The target, transcription elongation factor 1 homolog from Protostomia: MGRRKSKRKPPPKKKLTEPLAEQFNCPFCSYNSSCEVKMDKRRNLAKITCRVCQEDFKTIIHYLSEPIDVYNDWIDMCEAKN

The starting binder, an antibody Fv: VH: QVQLQQSGPGLVKPSGTLSLTCAVSGASLTRLQQLSWVRQSPGRGLEWIGGIIVGVMTSYSPSLKSRVTMSVDQPKNQFSLHLTSVTAADTAVYYCARYYNETAYWGQGTLVTVSS VL: DIQLTQSPSSLSVSVGDRVTITCRASQAIGLALAWYQQKPGKAPKLLLYAASDLQSGVPSRFSGSGSGTDFTLTISSLQPEDFATYYCQHLSKKHFFGGGTKVEIK

A model of the two together, with the target as the first chain:
Amino acid sequence: MGRRKSKRKPPPKKKLTEPLAEQFNCPFCSYNSSCEVKMDKRRNLAKITCRVCQEDFKTIIHYLSEPIDVYNDWIDMCEAKN
Amino acid sequence: QVQLQQSGPGLVKPSGTLSLTCAVSGASLTRLQQLSWVRQSPGRGLEWIGGIIVGVMTSYSPSLKSRVTMSVDQPKNQFSLHLTSVTAADTAVYYCARYYNETAYWGQGTLVTVSS
Amino acid sequence: DIQLTQSPSSLSVSVGDRVTITCRASQAIGLALAWYQQKPGKAPKLLLYAASDLQSGVPSRFSGSGSGTDFTLTISSLQPEDFATYYCQHLSKKHFFGGGTKVEIK
């Protein structure tokens, strides 16, 4: 019997219609890709949370809202109160 | 490599204004970078003075808020500290720091003495 | 505002000892805690970010643990170059420090 063949599995294919999860850098703790947006378009609500410092922001969204819009609203809220 | 170089006078008269500048090389001072000032009295611990998150907010230590201002000069790639109405209690080594991308870089420190 | 309480304030230890330093936050801060080493006349050096994430170039004998309010820095076997003062720092909108822990030769 020859040498044992290495079984390299191909990377799991992502579904063509499934978007990549967007992760954003935290403005407060400087940790990379630590902020994730959860959108509930049925209830017109979103929440962005940093998994490191646990700072968060909740906002009302529309059917056209995207995760980047929630992140930018968060930054704009901070700038307006500055 | 990111480097922070401090400048400013090391001697300030009582009731005067302490002014320090931190020049950054190896990175541009862009949005979301955190720029802070920290001080340390002789033989004492580290005290956060305040900081700027570029394009987002400025925060100051409550104990110093009435006397402190900070600013960023993006064209010169520098940020600055101003502390007014100083007393002997403000004698300390002052450090600048930049936080970005899960790390921090610190200036070399400047001893500022408040003396008549 | 968050207050950080370090303990002990100082330690007398020998080379090879296991050193444990604690930092307690006045309210939950998630993982938003950094650890620094400072030697006399030098700027603080960042050791750990996000409670346990070791900075590049920091020896693996340094480790951190904890979340929420209780955090620990551990040096598994103290080396001669580890005699220094250690600080914890909250990293969020404000960057308050703990009071420091001086690690001295016995």
């Amino acid at each position: 019997m020859g040498r044992r063949k290495s079984k390299r599995k191909p990377p799991p294919k992502k579904k063509l219609t499934e978007p990549l999860a967007e992760q954003f850098n935290c403005p407060f703790c400087s940790y990379n890709s630590s902020c994730e947006v959860k959108m509930d378009k049925r209830r017109n609500l979103a929440k962005i949370t940093c998994r490191v410092c646990q700072e968060d922001f909740k906002t009302i969204i529309h059917y056209l809202s995207e995760p980047i819009d929630v992140y930018n609203d968060w930054i704009d809220m901070c700038e307006a109160k500055n | 490599q990111v480097q922070l170089q401090q400048s400013g006078p090391g001697l300030v008269k009582p009731s005067g204004t302490l002014s320090l500048t931190c020049a950054v090389s190896g990175a541009s001072l862009t949005r979301l970078q955190q720029l802070s000032w920290v001080r340390q009295s002789p033989g004492r611990g580290l005290e956060w003075i305040g900081g700027i998150i570029v394009g987002v907010m400025t925060s100051y230590s409550p104990s110093l808020k009435s006397r402190v201002t900070m600013s960023v000069d993006q064209p010169k790639n520098q940020f600055s500290l101003h502390l007014t109405s100083v007393t002997a209690a403000d004698t300390a080594v002052y450090y600048c720091a930049r936080y970005y991308n899960e790390t921090a870089y610190w200036g070399q420190g400047t001893l500022v003495t408040v003396s008549s | 505002d968050i207050q950080l309480t370090q303990s002990p304030s100082s330690l007398s230890v020998s080379v090879g000892d296991r050193v444990t330093i604690t930092c307690r936050a006045s309210q939950a801060i998630g993982l938003a805690l950094a650890w620094y080493q400072q030697k006399p006349g030098k700027a603080p050096k960042l050791l750990l970010y996000a409670a346990s994430d070791l900075q590049s170039g920091v020896p693996s004998r340094f480790s951190g643990s904890g979340s929420g309010t209780d955090f620990t820095l551990t040096i598994s076997s103290l080396q001669p170059e580890d005699f220094a003062t250690y600080y914890c720092q909250h990293l969020s909108k404000k960057h308050f420090f703990g009071g420091g822990t001086k690690v001295e030769i016995k």

The site has three main parts: a loop from N25 to N32, a second loop from R51 to C53 that leads into a strand at Q54, and a helix presenting Y71, I75, C78 and E79, with N82 just beyond. VH covers the helix, VL covers the second loop, and both reach the first.

Binder residues carry a VH or VL label, and unlabeled residues belong to the target. Numbering is sequential along each chain, with no antibody scheme applied. Every structure and binding outcome here is a prediction from a modeled interface, not a measurement.

The first step is VL K93→I in CDR-L3, where the lysine lies against F28 and forms a salt bridge with E55. Set against the starting design, this variant is predicted to be a stronger binder, and it becomes the current lead. The isoleucine only grazes F28 and the salt bridge is gone, so the local contacts don't explain the gain. The interface may simply settle better: among several shifts, VH L32 now meets I75 and VL L91 meets C29.

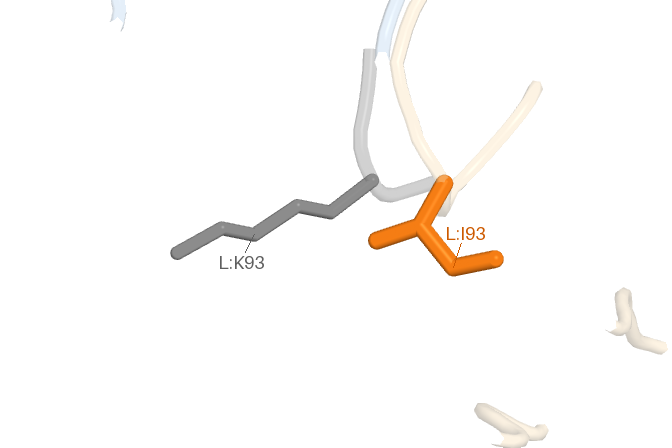
VL K93→I, with the old binder laid onto the new pose, the old side chain gray and the new one orange; target residues are blue in close-ups, but none is near enough to draw here. Dashes in these pictures mark polar contacts in a single prediction; some don't hold up in repeat predictions, and the text doesn't count them.

Next comes VH Y99→T, at a CDR-H3 tyrosine that just brushes S30. With this substitution, binding is expected to weaken, so the tyrosine stays. Threonine brushes S30 too, but VH R31, VH L32 and VH V56 all lose contacts with the helix. The ring may help position the VH loops, despite touching so little of the target.

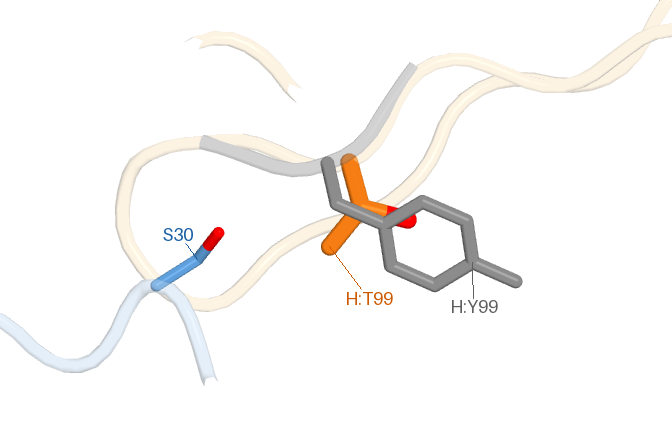
VH Y99→T beside target S30.

VH E102→N changes a CDR-H3 glutamate that rests against Y31 and N32 and hydrogen-bonds to the backbones of S30 and N32. In the model, this appears to leave the antibody better at binding, and the substitution joins the current lead. Asparagine makes the same contacts, so they offer no explanation. Possibly a shorter, neutral side chain does the job at a lower cost of shedding water.

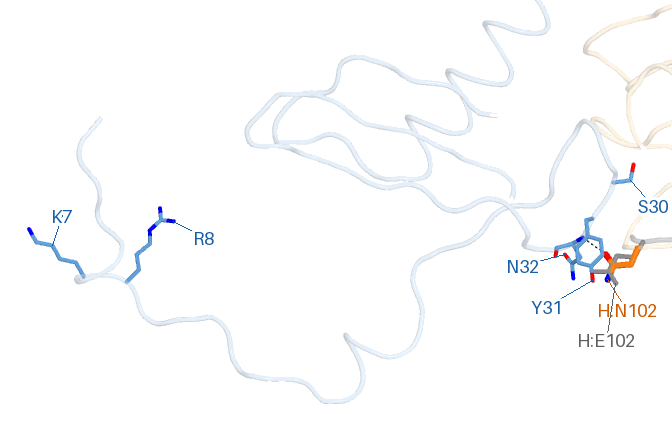
VH E102→N with target S30, Y31 and N32, along with K7 and R8.

VH V56→A + VL I93→T alters both chains. The CDR-H2 valine sits against I75, C78 and E79, while the isoleucine skims F28. Once the pair is introduced, the antibody becomes a weaker predicted binder, and neither is kept. The threonine gains contact with F28, but the alanine hardly reaches the helix. Lost packing there is a plausible cause, though this step can't separate the two substitutions.

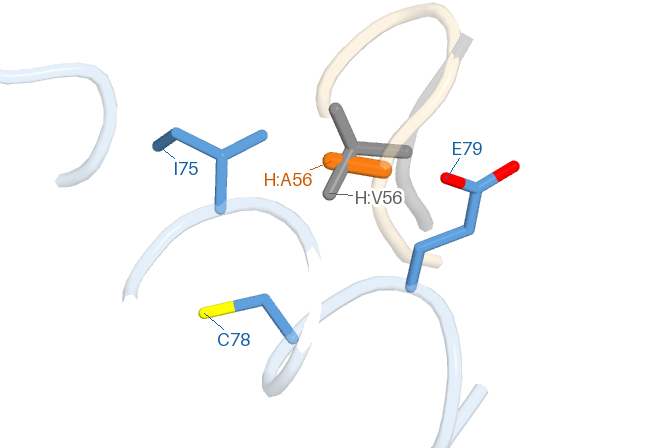
VH V56→A facing target I75, C78 and E79.

VH N102→G + VL A32→G removes the asparagine side chain that engages Y31 and N32, and the CDR-L1 methyl group that touches C53. Compared with the current lead, the variant is modeled as a weaker binder and is set aside. Both glycines make backbone hydrogen bonds, VH G102 with S30 and VL G32 with V52, but the side-chain contacts vanish. Either loss could matter, as could the added flexibility.

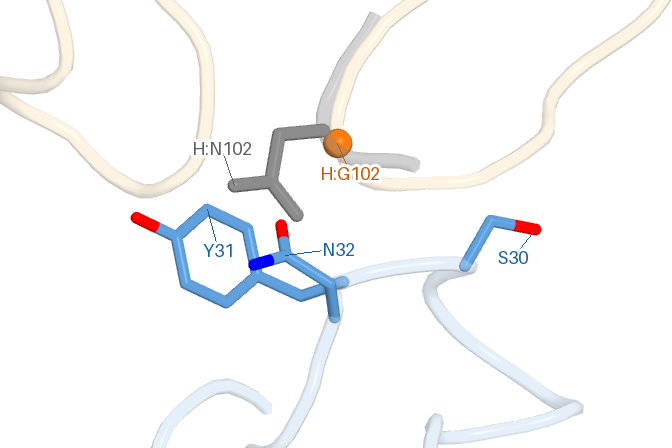
VH N102→G alongside target S30, Y31 and N32.

In VH Y99→R + VH N102→I, the tyrosine near S30 changes along with the asparagine bonded to the N32 backbone. If both are introduced, predicted binding weakens sharply, so the current lead stands. The arginine presses against S30, and the isoleucine holds on to S30 and Y31 but lets go of N32. VH L32 also loses Y71 and I75. An isoleucine side chain can't hydrogen-bond, and helix contacts slipped when VH Y99 was replaced before, so both substitutions may contribute.

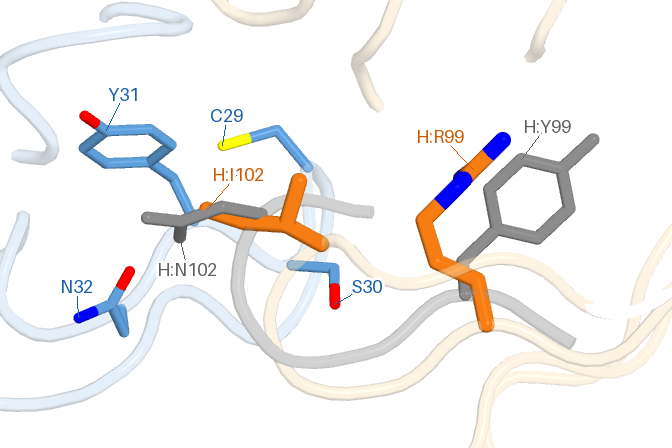
VH Y99→R + VH N102→I with the target loop from C29 to N32.

VH Q34→Y replaces a CDR-H1 glutamine that hydrogen-bonds to the backbone of P27 and F28. In the model, the antibody appears no better or worse at binding, and the current lead is unchanged. Tyrosine gives up those bonds and only lightly touches P27 and S30, while VL A32 picks up contact with V52. The glutamine's bonds may be worth little overall, since water can satisfy the same groups.

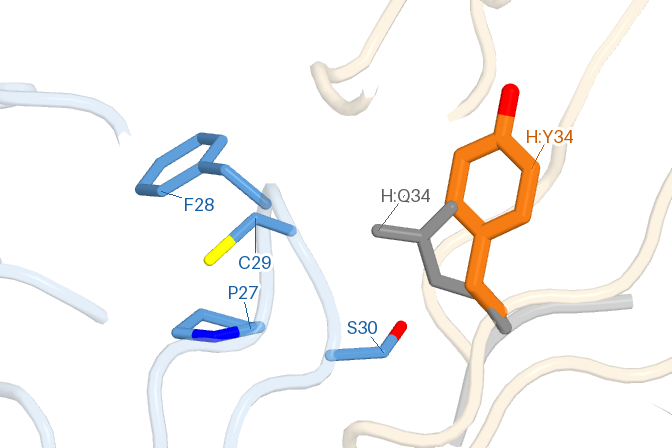
VH Q34→Y near target P27, F28, C29 and S30.

Also in CDR-H1, VH R31→W swaps out an arginine that forms a salt bridge with E79. With tryptophan in place, the antibody becomes a weaker binder by prediction, so the arginine remains. The new ring leans on I75, but that nonpolar contact apparently doesn't repay the lost charge pair.

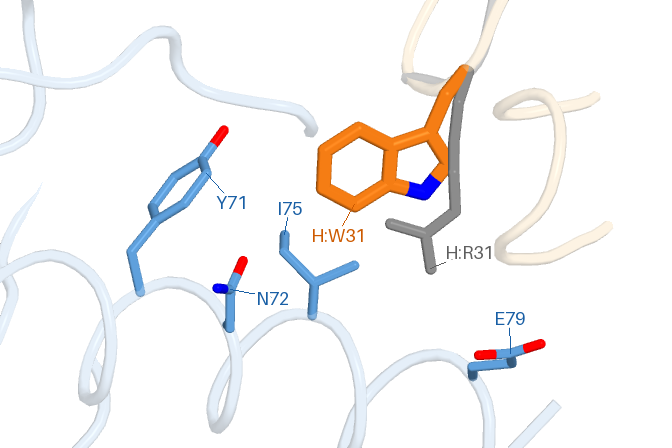
VH R31→W with target Y71, N72, I75 and E79.

VH T58→L changes a CDR-H2 threonine whose backbone hydrogen-bonds to N82. The variant is predicted to bind about as well as the current lead and isn't carried forward. Leucine loses the bond and keeps only a glancing contact with N82, suggesting that this bond at the edge of the site adds little.

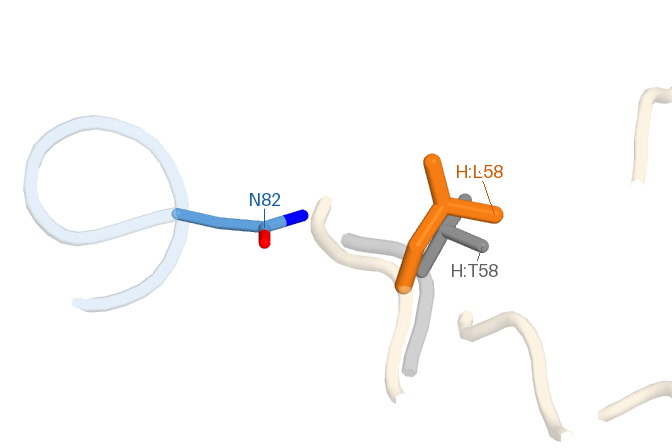
VH T58→L next to target N82.

VH L32→H involves the CDR-H1 leucine nestled among P27, Y71 and I75, where the first loop meets the helix. If histidine goes in, binding is expected to weaken, and the leucine is retained. Histidine touches the same residues and adds a hydrogen bond to Y71, while VH V56 loses contact with E79. This largely hydrophobic patch probably suits a nonpolar side chain better, even with a hydrogen bond on offer.

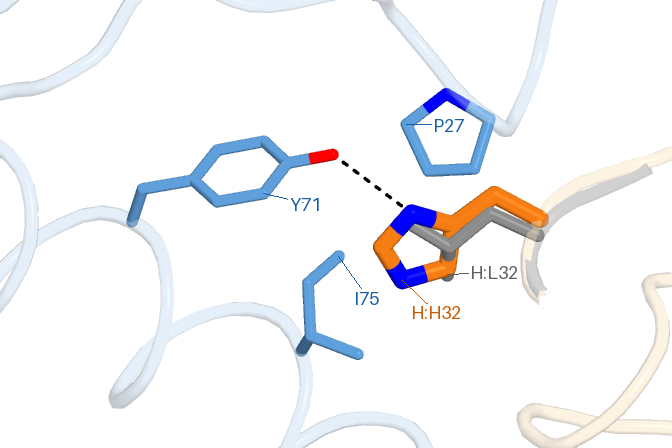
VH L32→H among target P27, Y71 and I75.

VH V56→T returns to the valine lying against I75, C78 and E79, exchanging a methyl group for a hydroxyl. The model suggests this leaves the antibody worse at binding, so it is dropped. Of those contacts, threonine keeps only I75. Because the two side chains have nearly the same shape, the result points to a preference for a hydrophobic group here.

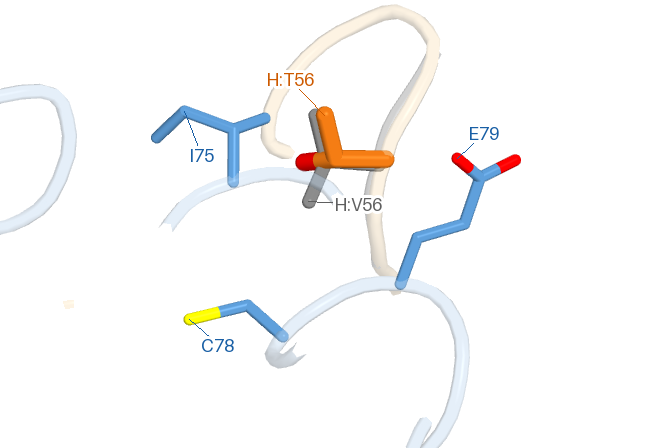
VH V56→T against target I75, C78 and E79.

VH Q34→Y + VL H95→R revisits the glutamine bonded to P27 and F28, together with a CDR-L3 histidine that has no stable contact with the target. Once both are introduced, the antibody becomes a tighter predicted binder, and the pair enters the current lead. The tyrosine again just skims P27 and S30. The arginine reaches the first loop, lying against C29 and hydrogen-bonding to S30 and the F28 backbone. Since VH Q34→Y alone made no clear difference, the arginine is the likely source of the gain, though it may depend on having the tyrosine present.

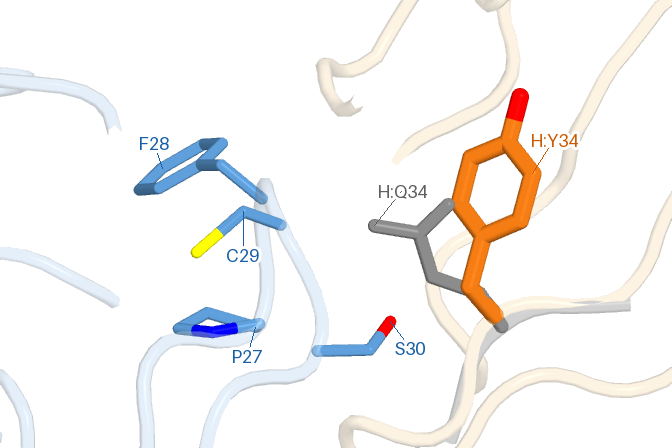
VH Q34→Y in the paired variant, with target P27 through S30.

VL I29→L rearranges a CDR-L1 side chain that scarcely contacts V52 and C53. Set against the current lead, this variant is an equivalent binder in the model, and the isoleucine stays. Leucine makes the same faint contacts, which fits a conservative swap at the margin of the interface.

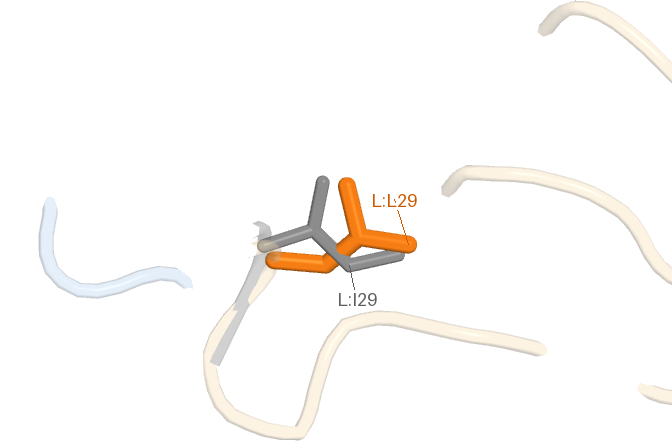
VL I29→L, with the old binder laid onto the new pose and no target residue near enough to draw.

VH V56→N + VL G30→Y changes the valine on the helix, whose backbone now also bonds to N82, and a CDR-L1 glycine at the fringe of V52 and Q54. With this pair, binding is predicted to weaken, and neither is adopted. The asparagine keeps C78, E79 and N82 but trades packing against I75 for a hydrogen bond to its backbone. The tyrosine meets Q54, and VL A32 loses its packing against V52. The result fits the earlier replacements of VH V56, but the tyrosine could share the blame.

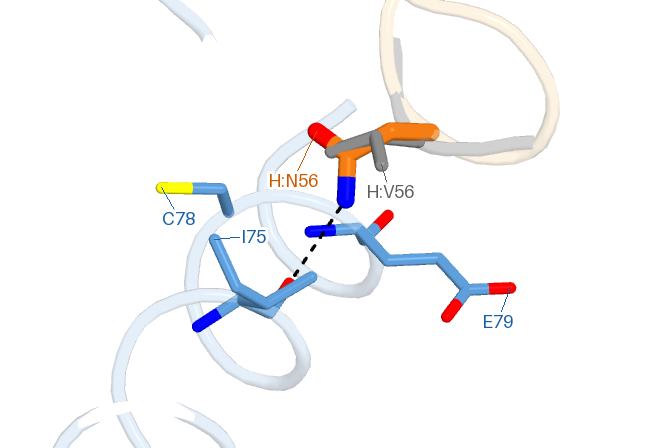
VH V56→N beside target I75, C78 and E79.

VL A50→Q lengthens a small CDR-L2 residue that sits against Y31. In the model, this leaves the antibody far worse at binding, so the alanine is kept. Glutamine adds a hydrogen bond to Y31 and contact with V52, yet across the interface VH L32 loses Y71 and I75, and VH I53 loses F28. The larger side chain may act as a wedge that shifts the target away from VH.

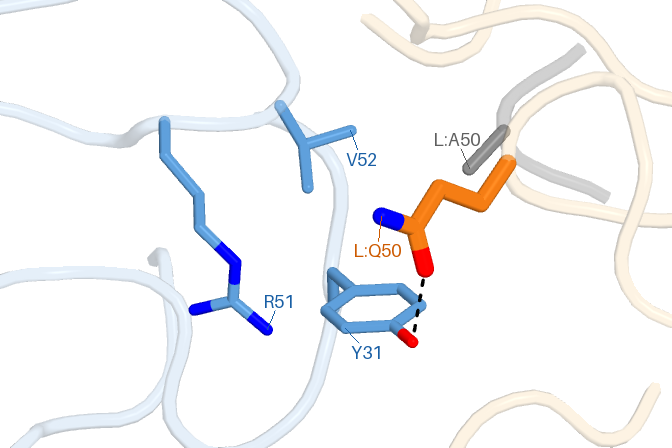
VL A50→Q with target Y31, R51 and V52.

VL I29→N + VL L91→W replaces the isoleucine at the edge of V52 and C53 and a CDR-L3 leucine that touches C29. With both in place, the antibody becomes a much weaker predicted binder, and the current lead holds. The asparagine remains peripheral, while the tryptophan covers C29 and S30. VL Y49 loses its hold on those same residues, and VL D53 no longer rests against Y31. Crowding by the large ring is a reasonable guess, though a polar residue at VL 29 could also unsettle CDR-L1.

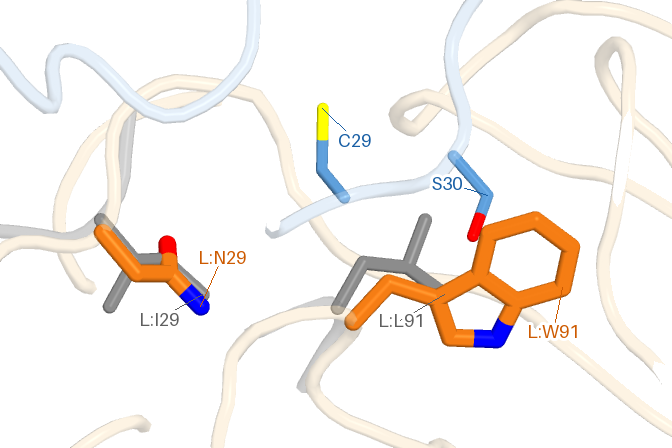
VL I29→N + VL L91→W with target C29 and S30.

The best design overall carries VH Q34→Y + VH E102→N + VL K93→I + VL H95→R. It is predicted to bind far better than the starting antibody, and its interface is modeled with confidence.

Its sequence: VH: QVQLQQSGPGLVKPSGTLSLTCAVSGASLTRLQYLSWVRQSPGRGLEWIGGIIVGVMTSYSPSLKSRVTMSVDQPKNQFSLHLTSVTAADTAVYYCARYYNNTAYWGQGTLVTVSS VL: DIQLTQSPSSLSVSVGDRVTITCRASQAIGLALAWYQQKPGKAPKLLLYAASDLQSGVPSRFSGSGSGTDFTLTISSLQPEDFATYYCQHLSIKRFFGGGTKVEIK

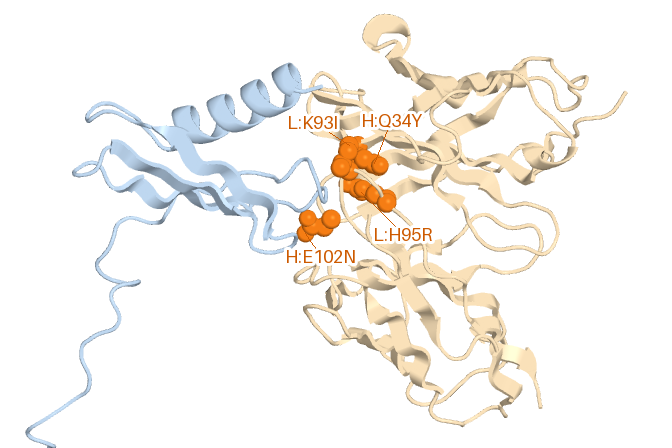
The whole final complex, with the target pale blue, the binder pale orange and the side chains that differ from the start as orange spheres.

So what does this target want? Along the helix, the predictions favor medium-sized hydrophobic side chains: leucine at VH 32 between P27, Y71 and I75, and valine at VH 56 against I75, C78 and E79. Beside them, they favor an arginine at VH 31 to pair with E79.

On the first loop, they favor polar side chains that reach the target's backbone, with a neutral asparagine at VH 102 for N32 and a long arginine at VL 95 for F28, the latter tested only alongside VH Y34. Where VL lies close to the target, small side chains fare well: alanine at VL 50 against Y31 and, less certainly, alanine at VL 32 against V52 and C53. Tyrosine at VH 99 and isoleucine at VL 93 are also preferred, though both make little direct contact.

The predictions argue against polar residues on the hydrophobic patch and against added bulk at VL 50. Paired substitutions also cast doubt on a large ring at VL 91 and on glycine or isoleucine at VH 102. Above all, they favor keeping the helix and both loops engaged together, since several variants gain a local hydrogen bond while losing packing elsewhere and are modeled as weaker binders.